Tuning a nanobody against a Paenibacillus regulatory protein

The target is a Paenibacillus protein annotated as a transcriptional regulatory protein with a C-terminal domain, and the sequence used here may be just one domain of it. The site is a patch of beta strands and the loops around them. The binder is a nanobody, a single antibody domain with three variable loops, CDR1 to CDR3.

Target sequence: MIQTSMMRREEPGDYLIIKLGEEVWFYESGYFIVRGAQRSFLTITEARLFHLFLQRPNERIFIEELIEHLERFSPCAFTEQNVYVHINRIRKKIEENPKQPRLLLNTRPGYLLSIEERGG

Starting nanobody: EVQLVESGGGLVQPGGSLRLSCTTSTSDVRILLMGWYRQAPGKQRELVASIIGFGGTYYADSMKGRFTISRDNARNTVFLEMNNLTTEDTAVYYCNAFIIPRGQPPQEYWGQGTQVTVSS

Predicted starting complex, target first:
Amino acid sequence: MIQTSMMRREEPGDYLIIKLGEEVWFYESGYFIVRGAQRSFLTITEARLFHLFLQRPNERIFIEELIEHLERFSPCAFTEQNVYVHINRIRKKIEENPKQPRLLLNTRPGYLLSIEERGG
Amino acid sequence: EVQLVESGGGLVQPGGSLRLSCTTSTSDVRILLMGWYRQAPGKQRELVASIIGFGGTYYADSMKGRFTISRDNARNTVFLEMNNLTTEDTAVYYCNAFIIPRGQPPQEYWGQGTQVTVSS
């Protein structure tokens, strides 16, 4: 279940829109991101990783858990460096400054998606 | 096939106003994002404004306060109200949309463009 507390809009049909931050929107159908003037899509691997953060917003997800999650979808072993590469790619799409993230944050150990949650 | 049809361009004096509209050619589509870009001779195309399916707007910094984007969801139409026009606003204005065609992933569409000329 993917729910957030900031703003969640359901449109007719089969997709959801999630507000990630100021002028940053994510469309679950097709993994489409709108950030101000920029538009991008997440790759399948990026989307699988990002979906875990959307299920547990504002919660630290340990690096080992991220690795295990990715390995459920691929026969390849993943390292912490592989996770870092994918995190950085996601940041380039959702952050105003990927080098100073405000949404997808470093936490020791692991990462956290910081967004406003809808109450309840 | 989906087509975007612009209207409302033309010749206007400095200080004048114009209202552009853009309508999809078919009603059996889901529209994620609509917006307006413009391109003056010899310049790169730039985003003017965009609007998500249910009301969130974005404006390029130079357009804030003079231009207003709005949407009529019942008619799948987006409008750009342009006020206090100057000769620097002379450009071809293009409607842009990200739309989910039936049975397909989201795709980007462009209109043919409508000329706005601001001249005394």

Numbering runs sequentially along each chain and follows no antibody scheme. At the site, the target's strands present Ile17, Trp25, Tyr27, Phe32, Val34 and Phe41, a largely greasy and aromatic surface, along with the charged Arg39. Its loops add Asp14, Tyr15, Glu23, Ser29, Gly30, Gly36 and Ala37.

All structures and effects on binding described here are computed, and none has been measured. Each variant makes one substitution in the current lead, the best design so far, and is compared with it. The starting nanobody is the first lead.

Variant 1 puts leucine in place of Ile52, a CDR2 residue that rests against the target's Trp25. The substitution is expected to make little difference, and the lead is unchanged. Leucine keeps Trp25 and also reaches the target's Tyr27 and Val34. The two side chains are equally large and similarly greasy, which may explain the tie, though the wider contact brings no evident gain.

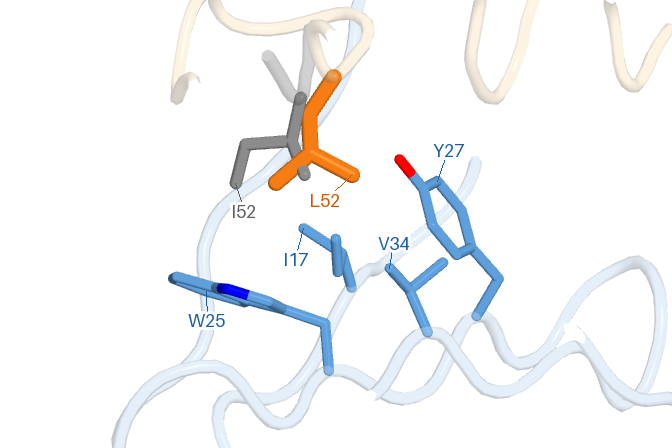
Leucine in place of Ile52 near the target's Ile17, Trp25, Tyr27 and Val34, with the old side chain in gray, the new one in orange and target residues in blue. The close-ups each come from a single predicted structure, whose polar contacts are dashed; the text goes by what most predictions agree on, which may be fewer bonds.

Variant 2 has serine in place of Tyr58, whose ring lies against the target's Glu23, Gly36 and Ala37 from CDR2. This is expected to hurt, so it is set aside. The modelled complex is too uncertain to show new contacts. Glycine and alanine leave an exposed stretch of backbone that a flat ring can cover, and serine is probably too small to do so.

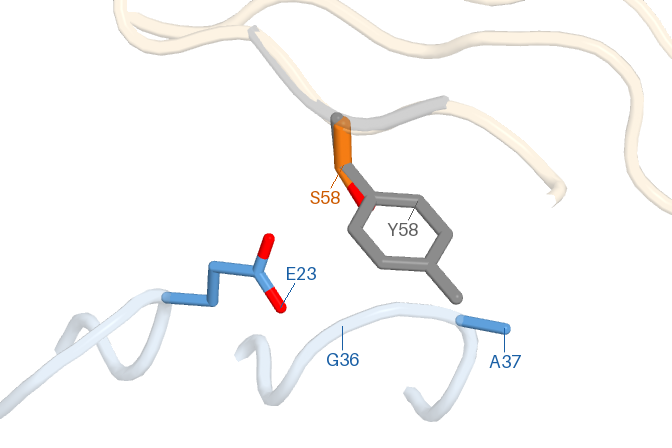
Serine in place of Tyr58, laid onto the earlier design's pose, with the target's Glu23, Gly36 and Ala37.

Variant 3 tries lysine in place of Phe54, a CDR2 residue touching the target's Arg9. The predicted result is about even, and the lead stays. Lysine finds no lasting partner, while the nanobody's Ile52 picks up the target's Val34. The phenylalanine's contact with Arg9 seems to be worth little in this design.

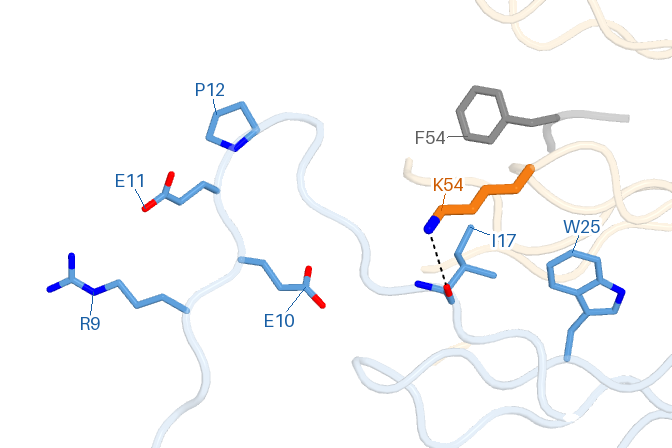
Lysine in place of Phe54, with the target's Arg9, Glu10, Glu11, Pro12, Ile17 and Trp25.

Variant 4 moves to CDR3, with isoleucine in place of Pro106, which touches the target's Gly30 and Phe41. It is expected to help, and Ile106 becomes part of the current lead. Isoleucine keeps Phe41 and trades Gly30 for the target's Phe32. A branched hydrocarbon side chain projects farther than proline's ring, and likely fits better against these aromatic residues.

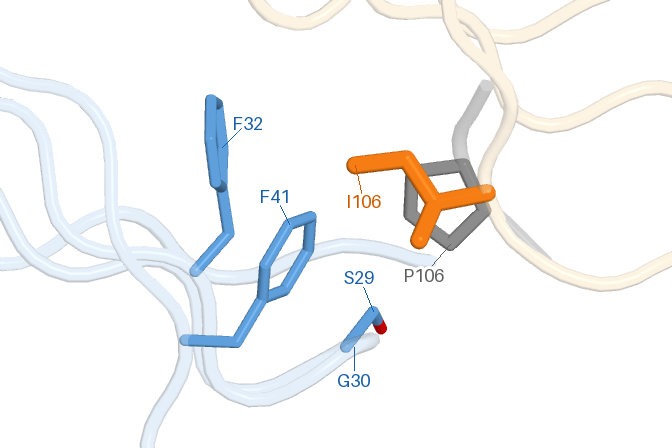
Isoleucine in place of Pro106, with the target's Ser29, Gly30, Phe32 and Phe41.

Variant 5 puts leucine in place of Ile52 again, now with Ile106 present. The old residue still touches the target's Trp25. This time the substitution is expected to help, and Leu52 is carried forward. Leucine meets the target's Ile17, Trp25 and Tyr27, and the nanobody's Ile106 gains contact with Gly30. Leucine branches farther from the backbone than isoleucine, which may let it settle among these side chains. Given the earlier tie, any advantage appears to depend on the rest of the design.

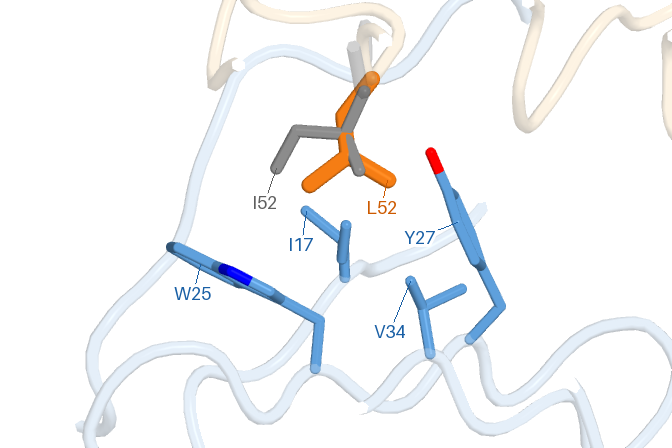
Leucine in place of Ile52 in the design carrying Ile106, with the target's Ile17, Trp25, Tyr27 and Val34.

Variant 6 places lysine in place of Leu32 in CDR1. The leucine sits against the target's Tyr15 and Tyr27, and its backbone forms a hydrogen bond to Tyr27. The change is expected to hurt badly and is dropped. No reliable binding arrangement emerges. A plausible cause is that lysine brings a charge, which is costly to bury, into an aromatic patch.

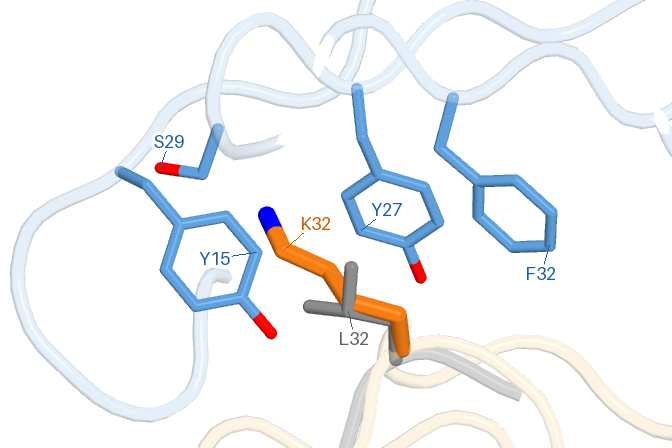
Lysine in place of Leu32, laid onto the earlier design's pose, with the target's Tyr15, Tyr27, Ser29 and Phe32.

Variant 7 has tyrosine in place of Phe98, a CDR3 residue in contact with the target's Phe32, Arg39 and Phe41. No real change in binding is predicted, so the lead keeps phenylalanine. Tyrosine touches the same residues. The ring they share probably does the work, and the added hydroxyl seems to be tolerated without contributing.

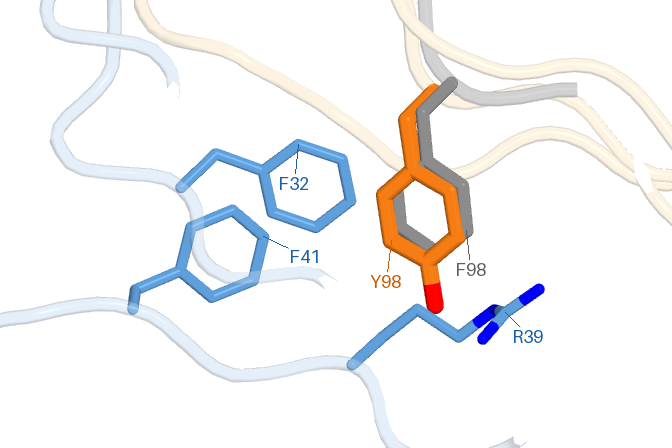
Tyrosine in place of Phe98, with the target's Phe32, Arg39 and Phe41.

Variant 8 tries tryptophan in place of Phe54, which in the current lead reaches the target's Arg9, Glu10, Ile17 and Trp25. It is expected to hurt a great deal, and the lead stands. Tryptophan keeps Ile17 and Trp25 but loses Arg9 and Glu10, and the nanobody's Ile106 slips away from Gly30. A loss so far from the substitution suggests that the larger ring shifts how the whole nanobody sits.

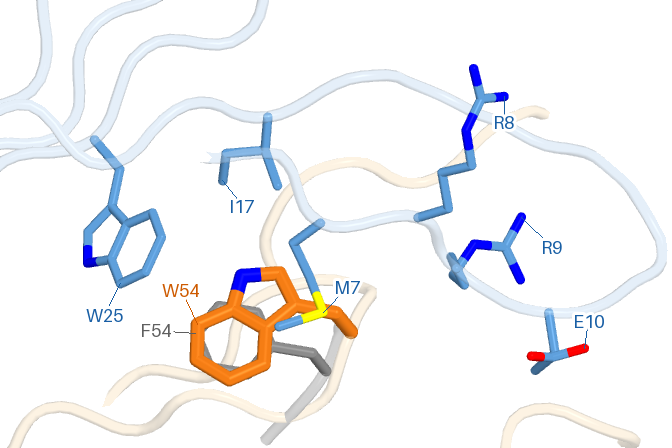
Tryptophan in place of Phe54, with the target's Met7, Arg8, Arg9, Glu10, Ile17 and Trp25.

Variant 9 puts phenylalanine in place of Leu33, the CDR1 residue nestled against the target's Phe32, Val34 and Arg39. This too is expected to hurt severely, and it is not kept. The model cannot place the nanobody with any certainty. Both side chains are hydrophobic, so shape is the likelier problem: a rigid ring may not fit the space that leucine fills.

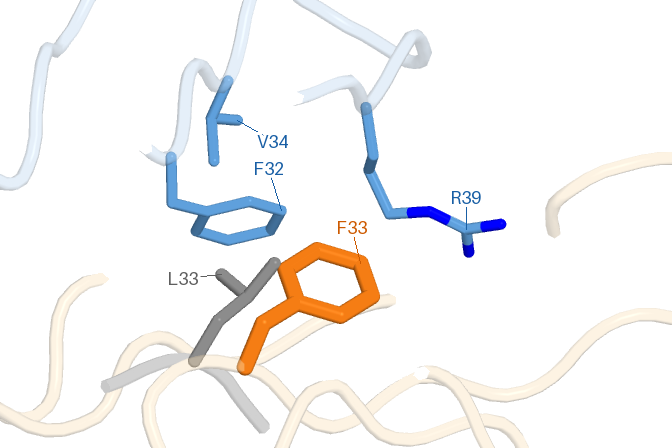
Phenylalanine in place of Leu33, with the target's Phe32, Val34 and Arg39.

Variant 10 has leucine in place of Tyr58, which still covers the target's Glu23, Gly36 and Ala37. The substitution is expected to hurt heavily, so tyrosine remains. The resulting structure is too doubtful to read contacts from. With both polar serine and greasy leucine faring poorly, the position appears to need something more specific, perhaps tyrosine's flat face, its reach or its hydroxyl.

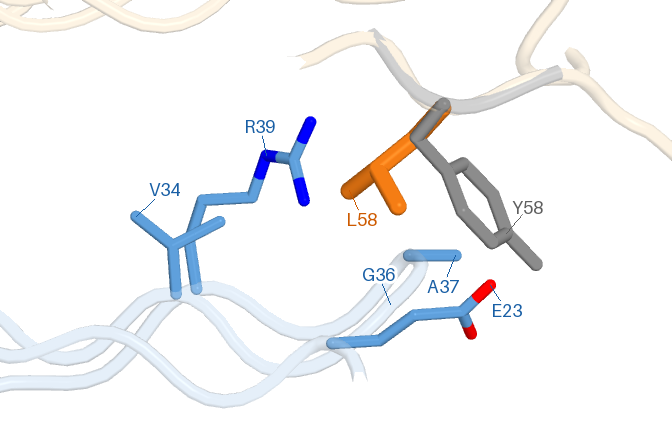
Leucine in place of Tyr58, laid onto the earlier design's pose, with the target's Glu23, Val34, Gly36, Ala37 and Arg39.

Variant 11 introduces proline in place of Phe54, removing the ring that touches the target's Arg9, Glu10, Ile17 and Trp25. It is expected to help, and Pro54 joins the current lead. Proline lies against the target's Tyr15 and Ile17. The backbone of the nanobody's Ile31 now makes a hydrogen bond to Tyr15, and Leu52 reaches Val34. A compact residue that stiffens the loop may let CDR1 and CDR2 seat more closely, something that neither long, flexible lysine nor bulky tryptophan would offer.

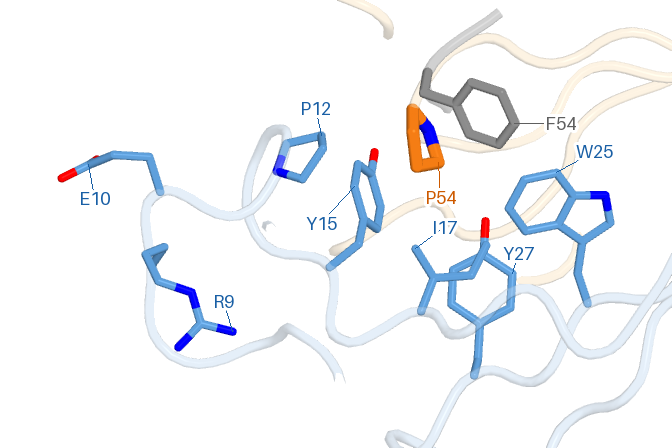
Proline in place of Phe54, with the target's Arg9, Glu10, Pro12, Tyr15, Ile17, Trp25 and Tyr27.

Variant 12 revisits tyrosine in place of Phe98, now alongside Pro54. The phenylalanine still contacts the target's Phe32, Arg39 and Phe41. Once more the predicted effect is neutral, and the lead does not change. Tyrosine preserves those contacts, so the two rings look interchangeable in both settings.

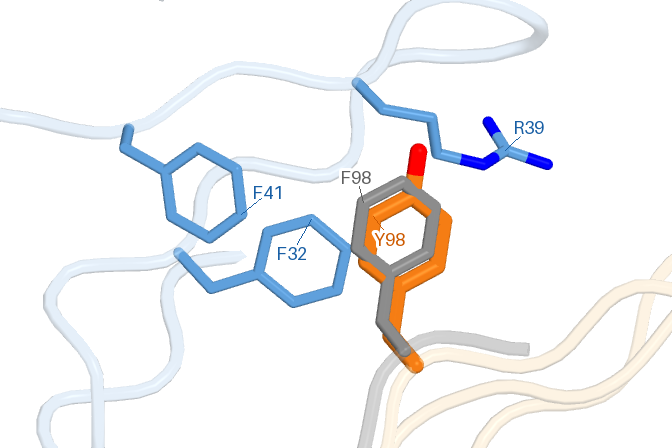
Tyrosine in place of Phe98 in the design carrying Pro54, with the target's Phe32, Arg39 and Phe41.

Variant 13 puts tyrosine in place of Pro54, which touches the target's Tyr15 and Ile17. This is expected to hurt sharply, and proline stays. The prediction yields no trustworthy complex. Tyrosine gives up proline's backbone constraint and restores bulk. Phenylalanine was workable here, but the results for tyrosine and tryptophan suggest there is little room for a larger aromatic side chain.

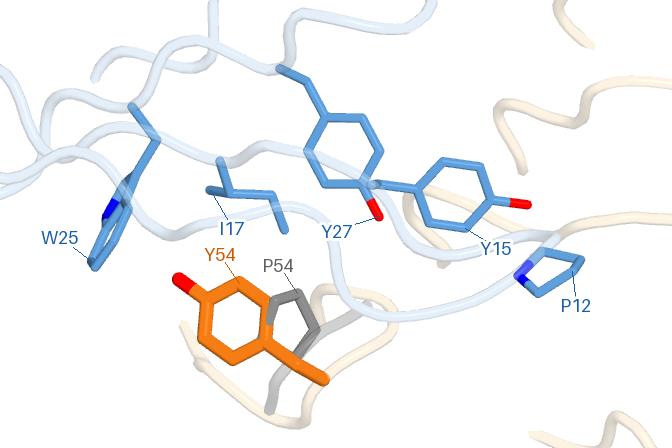
Tyrosine in place of Pro54, with the target's Pro12, Tyr15, Ile17, Trp25 and Tyr27.

Variant 14 has serine in place of Leu32, which now touches the target's Tyr15, Tyr27 and Phe32 and keeps its backbone hydrogen bond to Tyr27. Serine is expected to hurt considerably and is discarded. Where the nanobody would sit is left unresolved. Since uncharged serine fares poorly just as lysine did, the loss of well-fitted hydrophobic bulk is a likely common cause.

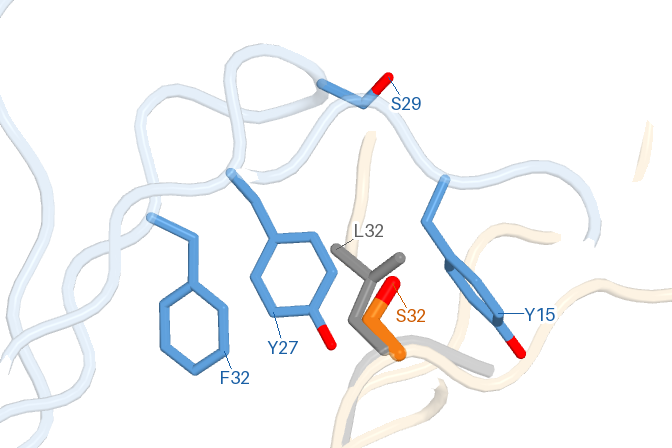
Serine in place of Leu32, laid onto the earlier design's pose, with the target's Tyr15, Tyr27, Ser29 and Phe32.

Variant 15 tries alanine in place of Gly56, a CDR2 residue with no consistent contact on the target. Predicted binding is essentially level, and the lead keeps glycine. The new methyl group touches the target's Trp25, but the nanobody's Pro54 loses its contact with Tyr15, and Ile31 loses its backbone hydrogen bond to the same residue. The gain and the losses may simply cancel.

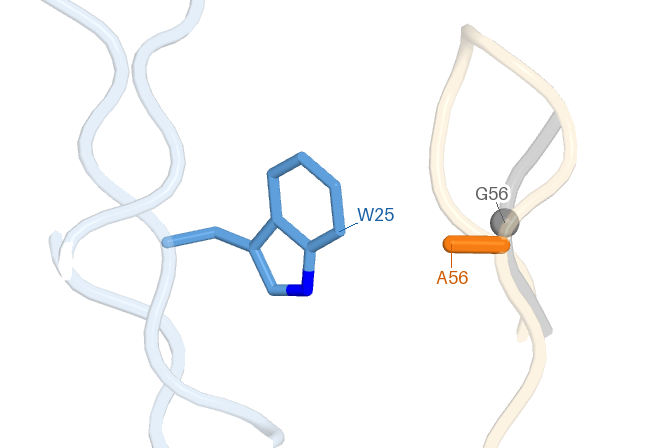
Alanine in place of Gly56, with the target's Trp25.

Variant 16 puts valine in place of Leu32, the residue that meets the target's Tyr15, Tyr27 and Phe32 and bonds to Tyr27 through its backbone. It is expected to hurt, though less than lysine or serine did, and it is not adopted. Valine keeps touching Tyr27 and Phe32 but loses Tyr15 and the backbone bond. Elsewhere on the nanobody, Ile100 gains Tyr27, but Leu52 loses Ile17, and the hydrogen bonds from Arg30 to the target's Ser29 and from Ile31 to Tyr15 disappear. Valine has suitable chemistry but is probably too short to span the aromatic patch.

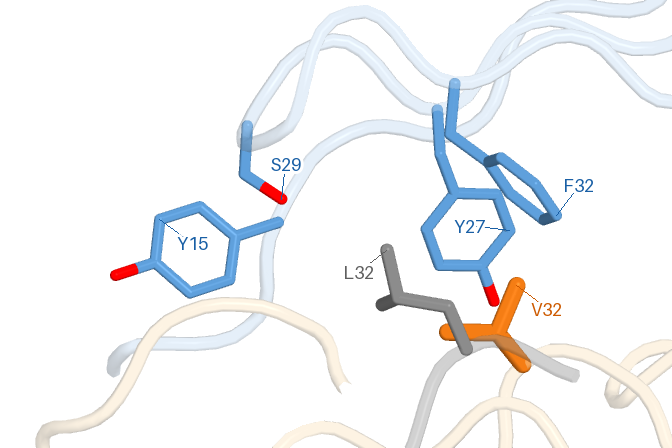
Valine in place of Leu32, with the target's Tyr15, Tyr27, Ser29 and Phe32.

Variant 17 has isoleucine in place of Phe98, the ring set against the target's Phe32, Arg39 and Phe41. The substitution is expected to hurt greatly, leaving the lead as it is. No dependable docking arrangement is found. Because tyrosine is tolerated and isoleucine is not, an aromatic face seems to matter, perhaps for lying against the target's rings and the flat, charged end of its arginine.

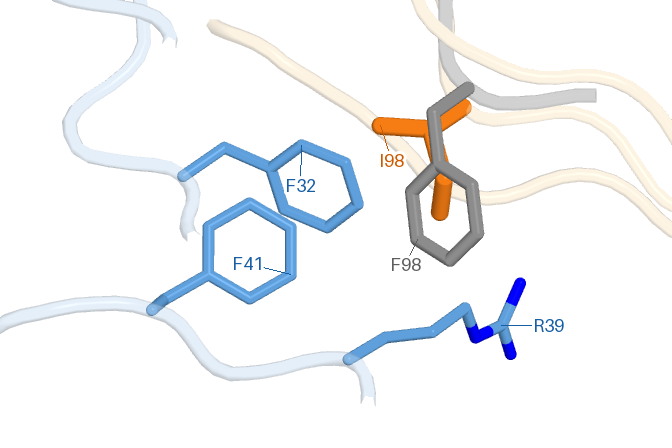
Isoleucine in place of Phe98, with the target's Phe32, Arg39 and Phe41.

The best design overall is variant 11, which carries Leu52, Pro54 and Ile106. It is predicted to bind far better than the starting nanobody, although its modelled interface is only moderately confident.

Final nanobody: EVQLVESGGGLVQPGGSLRLSCTTSTSDVRILLMGWYRQAPGKQRELVASILGPGGTYYADSMKGRFTISRDNARNTVFLEMNNLTTEDTAVYYCNAFIIPRGQPIQEYWGQGTQVTVSS

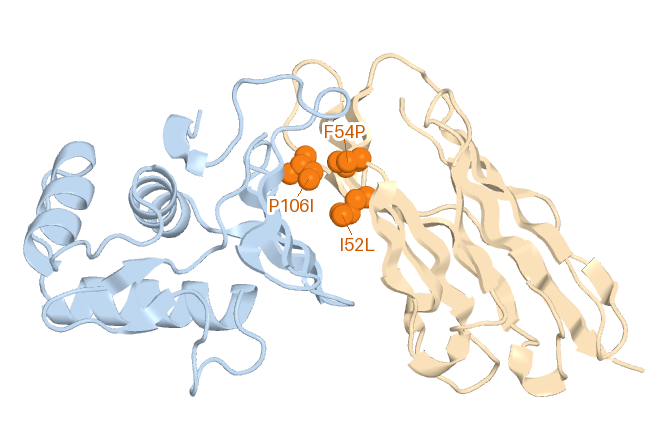
The whole final complex, with the target in pale blue, the nanobody in pale orange and the side chains that differ from the start as orange spheres.

For this target, the predictions favor closely fitted hydrophobic side chains across its aromatic strands. In CDR1, they favor leucine at position 32, spanning the target's Tyr15, Tyr27 and Phe32, and leucine at 33, against Phe32, Val34 and Arg39. In CDR2, they favor leucine at 52 among the target's Ile17, Trp25, Tyr27 and Val34, at least when Ile106 is present. Compact proline suits position 54, beside Tyr15 and Ile17, and tyrosine suits 58, over Glu23, Gly36 and Ala37. In CDR3, the preference is for phenylalanine or tyrosine at 98 and isoleucine at 106, both meeting the target's Phe32 and Phe41.

Modelled hydrogen bonds complete this surface. They run from the backbones of the nanobody's Ile31 to Tyr15 and of Leu32 and Gly53 to Tyr27, and from its Arg30 and Ser50 to the target's Ser29 and Arg39, respectively. The predictions argue against a charged, polar or shorter residue at 32, phenylalanine at 33, tyrosine or tryptophan at 54, and giving up the ring at 58 or 98. At each of these positions, the predicted fit depends on a side chain's size and shape as well as on how greasy it is.